Researcher: How does a binder cover an exposed patch of leucine and proline while satisfying the charged side chains and backbone groups around it? That is the problem at this site on the HYR domain of human sushi repeat-containing protein SRPX.

The target is: MEPPRIKCPSVKERIAEPNKLTVRVSWETPEGRDTADGILTDVILKGLPPGSNFPEGDHKIQYTVYDRAENKGTCKFRVKVRV

The starting minibinder is: SSDDEDAAEVERARRLLRAFRRMLRENPLEEDPDLYRLILIQVGEIIRELRAVLARGSSARVRREARRTLDRAADLQRDLERALR

Computed backbone of the complex, before any changes:
């Protein structure tokens, strides 16, 4: 049985404005998809949520989703900010 | 900015503060102190943003919501500062 699928958003590298130490970065929370269960909206976030003020650095974001059979789908991406 | 933009800023702040409280409950300080430091940065920015909303002279409703949210942010900031001391 195939695990659920979840596709992470594409987030471009950001550069903070002059005299700012952070930049606000947002994205749309992804949905999982499963052959048996369809759309899975109950996703688990690890990392700063969308809309946060991200300081300089390389910030890992992970979304995890489980189907009804408890199979796991995961996607990871990074929010990169230069100051 | 318009009253609608200010209201959206306050709602964003409220949503983030709830998410931060959940993250801290799920992640003990001794296991991830860098997360606590990162959230403290977030809270500082939120406090500045809410003070800007109050300074812009939005409607009484938005100002009340901003003040309540600012109080929550200040509470969280104090909790984080205490924990990281």
């Amino acid at each position: 049985m195939e695990p659920p699928r979840i596709k992470c958003p594409s987030v471009k590298e950001r550069i903070a404005e002059p005299n700012k130490l952070t930049v606000r970065v947002s994205w749309e929370t992804p949905e999982g998809r499963d052959t048996a269960d369809g759309i899975l909206t109950d996703v688990i976030l690890k990392g700063l949520p969308p809309g946060s003020n991200f300081p300089e650095g390389d910030h890992k974001i992970q979304y995890t989703v489980y189907d009804r059979a408890e199979n796991k789908g995961t996607c990871k991406f990074r929010v990169k900010v230069r100051v | 900015s318009s009253d609608d933009e200010d209201a959206a800023e306050v709602e964003r702040a409220r949503r983030l503060l709830r998410a931060f409280r959940r993250m801290l409950r799920e992640n003990p300080l001794e296991e991830d102190p860098d997360l606590y430091r990162l959230i403290l940065i977030q809270v500082g920015e939120i406090i500045r943003e809410l003070r800007a909303v109050l300074a812009r002279g939005s409607s009484a409703r938005v100002r009340r919501e901003a003040r309540r949210t600012l109080d929550r942010a200040a509470d969280l900031q104090r909790d984080l500062e205490r924990a990281l001391r």

Modeller: Binder helices 1 and 2 cover target L48, P49 and P55, with polar contacts to target R24 and N53 alongside. These structures are computed, so every effect on binding is a prediction rather than a measurement.

Researcher: Binder Q42, in helix 2, touches target L48 and N53 and hydrogen-bonds to the N53 backbone. Hypothetically, would Q42->N make binding worse or better?

Modeller: Far better, by prediction, so this variant becomes the reference, the design to build on and compare against. N42 keeps both interactions with target N53 but leaves L48, and binder R12 loses its hydrogen bond to N53. The shorter amide may let the helix sit more comfortably.

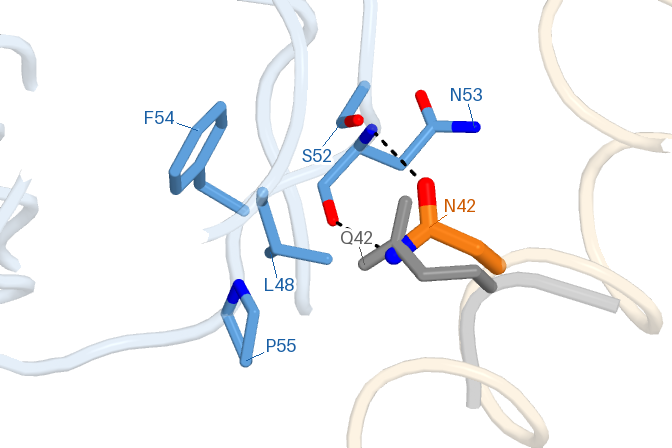
Q42->N, with the old side chain gray, the new one orange, and target L48, S52, N53, F54 and P55 blue. Only one of the repeated predictions is pictured each time, with dashes for its possible hydrogen bonds; the text counts only contacts that most of the models share.

Researcher: Binder E49, in helix 2, forms a salt bridge with target R24. Is the E49->H variant a stronger binder?

Modeller: No, it is predicted to be weaker, and E49 stays. Histidine only grazes target R24 and N53 and, being mostly uncharged, probably cannot replace the carboxylate.

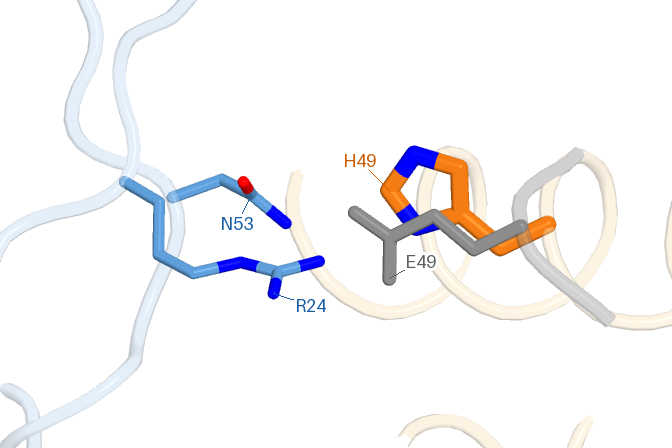
E49->H beside target R24 and N53.

Researcher: Binder M23, in helix 1, rests on target L48 and P49. Does M23->Y improve binding, or is it a liability?

Modeller: It improves predicted binding and joins the reference. Y23 lies against target K46, binder E31 gains a salt bridge to that lysine, and binder L35 settles onto target G47 and L48. The benefit may come from this wider adjustment.

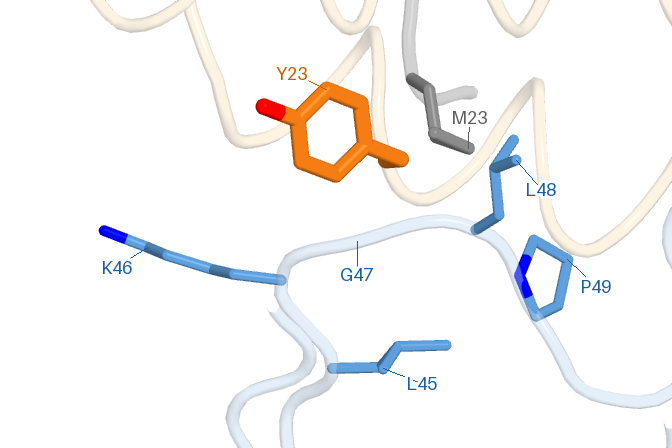
M23->Y with target L45 through P49.

Researcher: Binder N42 touches target N53 and bonds to its backbone. Is the binder, now carrying Y23, improved by N42->Q?

Modeller: It appears not; modelled binding worsens greatly, so N42 stays. Glutamine keeps those interactions, and binder R12, R22 and N27 gain contacts, but binder L38 loses target L48, P55 and H59. The extra methylene plausibly lifts helix 2 off that patch.

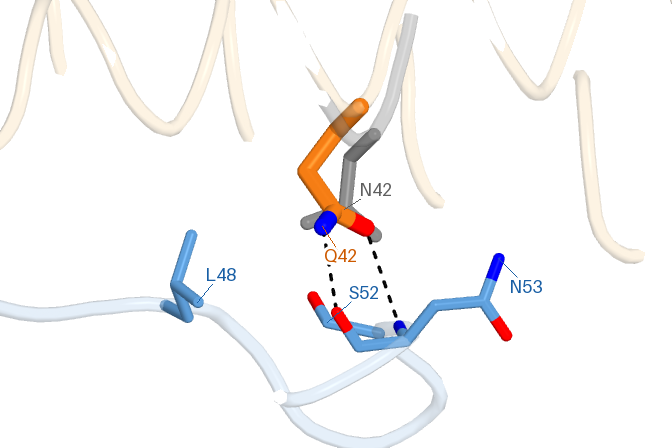
N42->Q with target L48, S52 and N53.

Researcher: Binder Y23 lies against target K46. Would Y23->W make binding worse or better?

Modeller: Worse, in the prediction, so Y23 remains. Tryptophan only brushes target L45, K46 and G47. Binder E45 reaches target T22, but binder L16 leaves target P49 and the E31 salt bridge breaks. The double ring may be too bulky here.

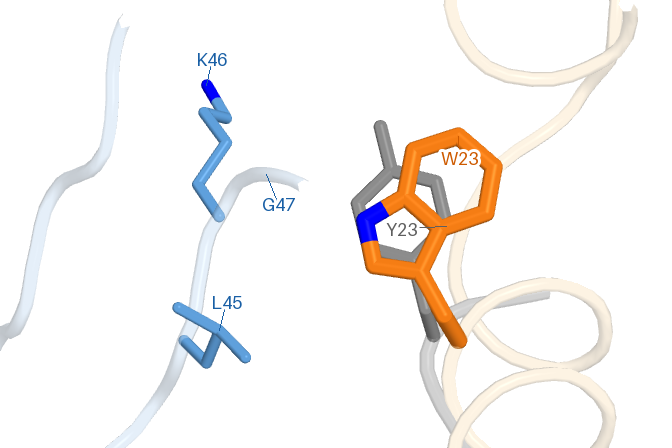
Y23->W near target L45, K46 and G47.

Researcher: Binder L38, in helix 2, nestles against target L48, P55 and H59. Is the L38->M variant a stronger binder?

Modeller: No, the prediction is that it is probably weaker, and L38 stays. Methionine touches the same residues, so the contacts do not explain the difference.

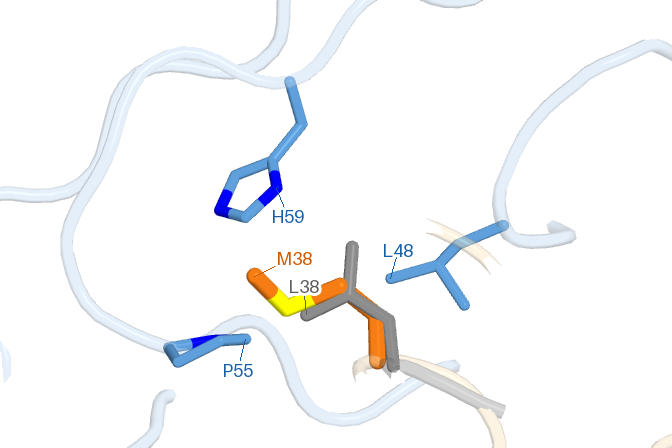
L38->M against target L48, P55 and H59.

Researcher: Next door, binder I39 only grazes target L48. Does I39->W improve binding, or is it a liability?

Modeller: It is a large predicted liability and is dropped. Tryptophan hardly reaches target L48 either. Binder I41 and E45 gain contacts, but L16 loses target P49, L35 loses target L48, and E31 loses its salt bridge. The bulk seems to disturb how both helices sit.

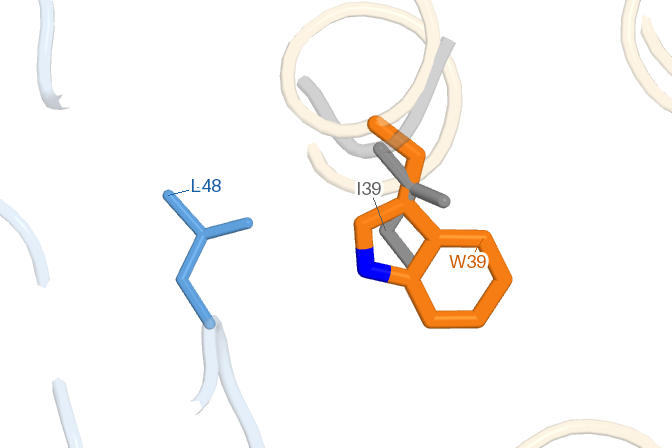
I39->W near target L48.

Researcher: Binder E26, in helix 1, has no lasting contact with the target. Is the binder improved by E26->R?

Modeller: It appears so: computed binding is better, and R26 enters the reference. Arginine merely skims target I44, which explains little. Reversing the charge might help through longer-range electrostatics.

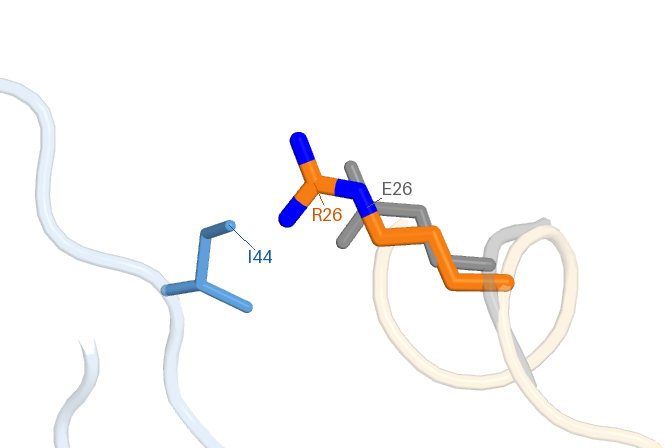
E26->R near target I44.

Researcher: Binder F20, in helix 1, rests on target P49. Hypothetically, would F20->R make binding worse or better?

Modeller: Far worse, by prediction, and F20 stays. The variant cannot be placed reliably on the target, so its contacts are uncertain. Aromatic rings sit well against proline, and a charged side chain likely disrupts that nonpolar fit.

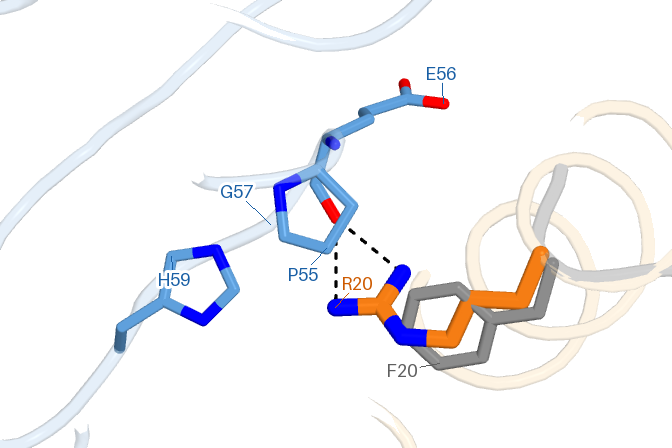
F20->R, with the old binder laid onto the new pose and target P55, E56, G57 and H59 drawn.

Researcher: Binder A19, also in helix 1, touches the same proline. Is the A19->R variant a stronger binder?

Modeller: No, it is expected to be much weaker and is set aside. Arginine still touches target P49, and binder N42 gains target S52, but the E31 salt bridge goes and binder R48 approaches the like-charged target K20. Positive charge at position 19 may shift the binder unfavorably.

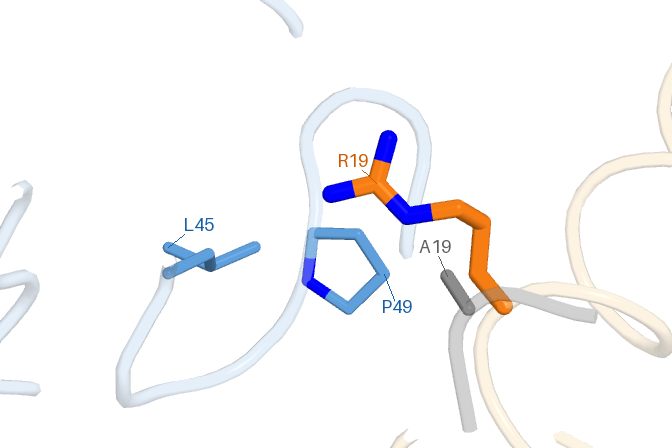
A19->R with target L45 and P49.

Researcher: Starting again from that alanine on target P49, does A19->Y improve binding, or is it a liability?

Modeller: Neither; it is about neutral in the prediction, so A19 stays. Tyrosine touches target L45 and P49 and hydrogen-bonds to the L45 backbone, while binder L16 loses target S52. These changes may cancel, and size alone seems not to explain the arginine result.

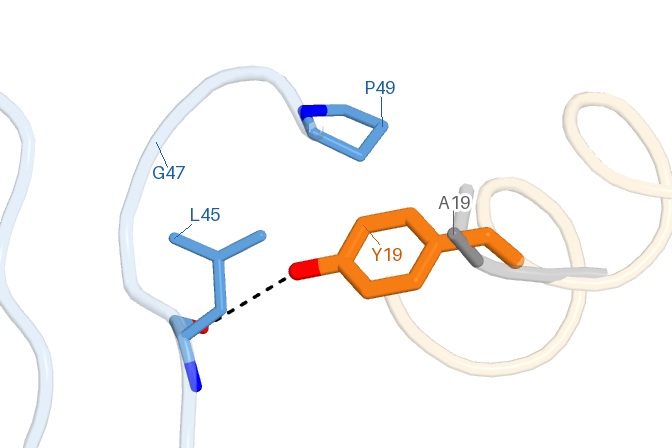
A19->Y with target L45, G47 and P49.

Researcher: In the current reference, binder Y23 only brushes target L45, K46 and G47. Is the binder improved by Y23->L?

Modeller: It appears so, with a slight predicted gain, and L23 is carried forward. Leucine lightly touches those residues plus target P49, while binder E31 loses its salt bridge and binder L35 leaves target L48. The contacts offer no clear reason, though leucine generally suits helices.

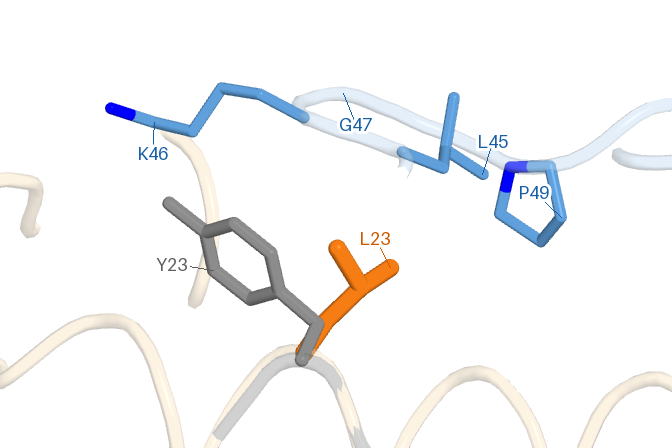
Y23->L near target L45, K46, G47 and P49.

Researcher: Binder N27, in a loop, just reaches target K46. Is the N27->E variant a stronger binder?

Modeller: No, it is predicted to bind about as well, and N27 remains. Glutamate lies against target K46 without forming a salt bridge, and binder L23 and E45 gain contacts. Perhaps these only repay the cost of displacing water.

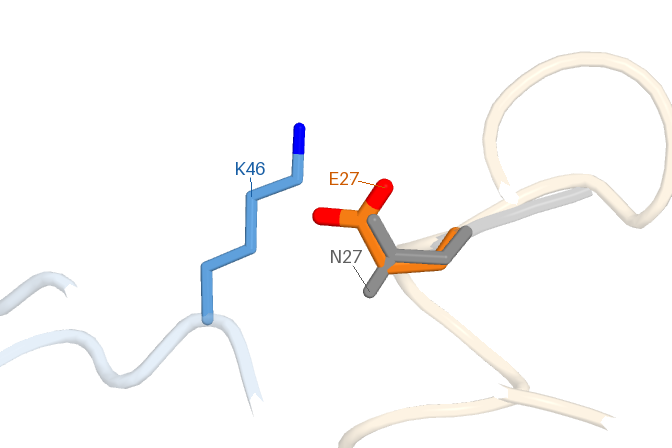
N27->E beside target K46.

Researcher: Binder D32, also a loop residue, now forms a salt bridge with target K46. Does D32->S improve binding, or is it a liability?

Modeller: Neither; modelled binding is about the same, so D32 stays. Serine scarcely meets the lysine, while binder L23 settles against target L45. The bridge may be worth little, or the new packing may compensate.

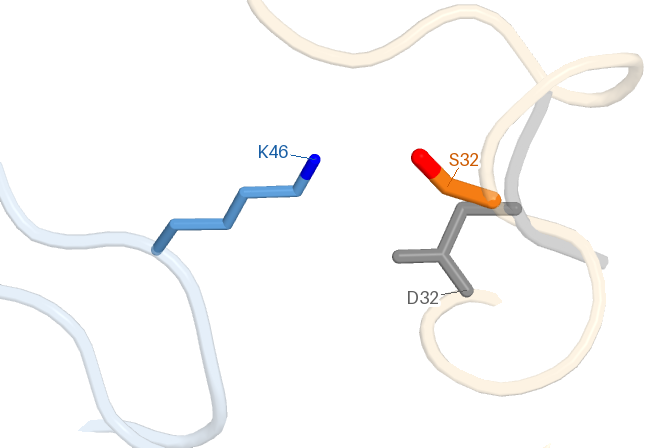
D32->S beside target K46.

Researcher: Binder L38 still sits against target L48, P55 and H59. Is the binder improved by L38->S?

Modeller: It appears not; predicted binding worsens, and L38 stays. Serine keeps only target L48, although binder I41, N42 and E45 pick up target P55, S52 and T22, respectively. A small polar side chain probably covers this patch poorly.

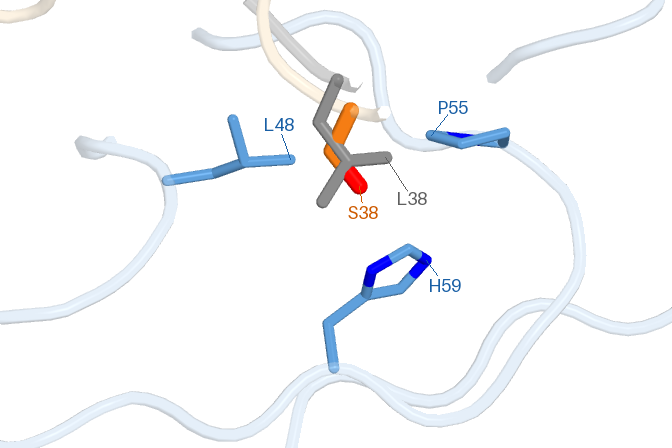
L38->S with target L48, P55 and H59.

Researcher: Which design comes out best overall?

Modeller: The one with the substitutions M23->L, E26->R and Q42->N, predicted to bind far better than the start, with a confidently modelled interface.

Its sequence is: SSDDEDAAEVERARRLLRAFRRLLRRNPLEEDPDLYRLILINVGEIIRELRAVLARGSSARVRREARRTLDRAADLQRDLERALR

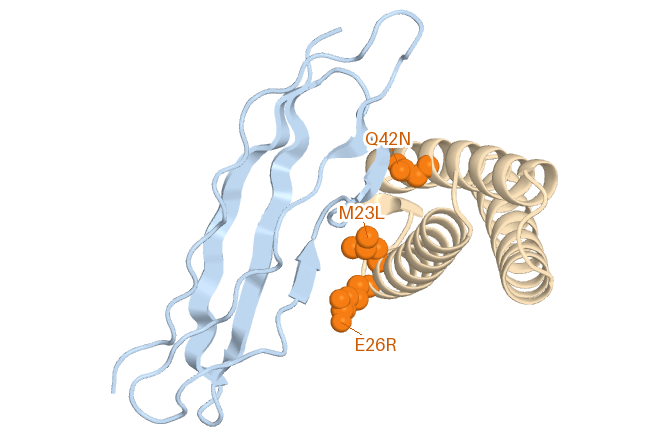
The final complex, with the target pale blue, the binder pale orange, and side chains that differ from the start as orange spheres.

Researcher: So what does this target want from a binder?

Modeller: The predictions favor a nonpolar center, with binder F20 on target P49, flanked by binder L16 and A19, and binder L38 on target L48, P55 and H59. Beside it they favor a short amide at binder position 42, bonded to the target N53 backbone, and a carboxylate at 49, which joins binder E9 in pairing with target R24. At the binder's edge they prefer arginine over glutamate at 26 and, narrowly, leucine over tyrosine at 23, while salt bridges to target K46 seem dispensable.

They argue against arginine at binder positions 19 and 20, tryptophan at 23 and 39, glutamine at 42, histidine at 49, and serine or probably methionine at 38.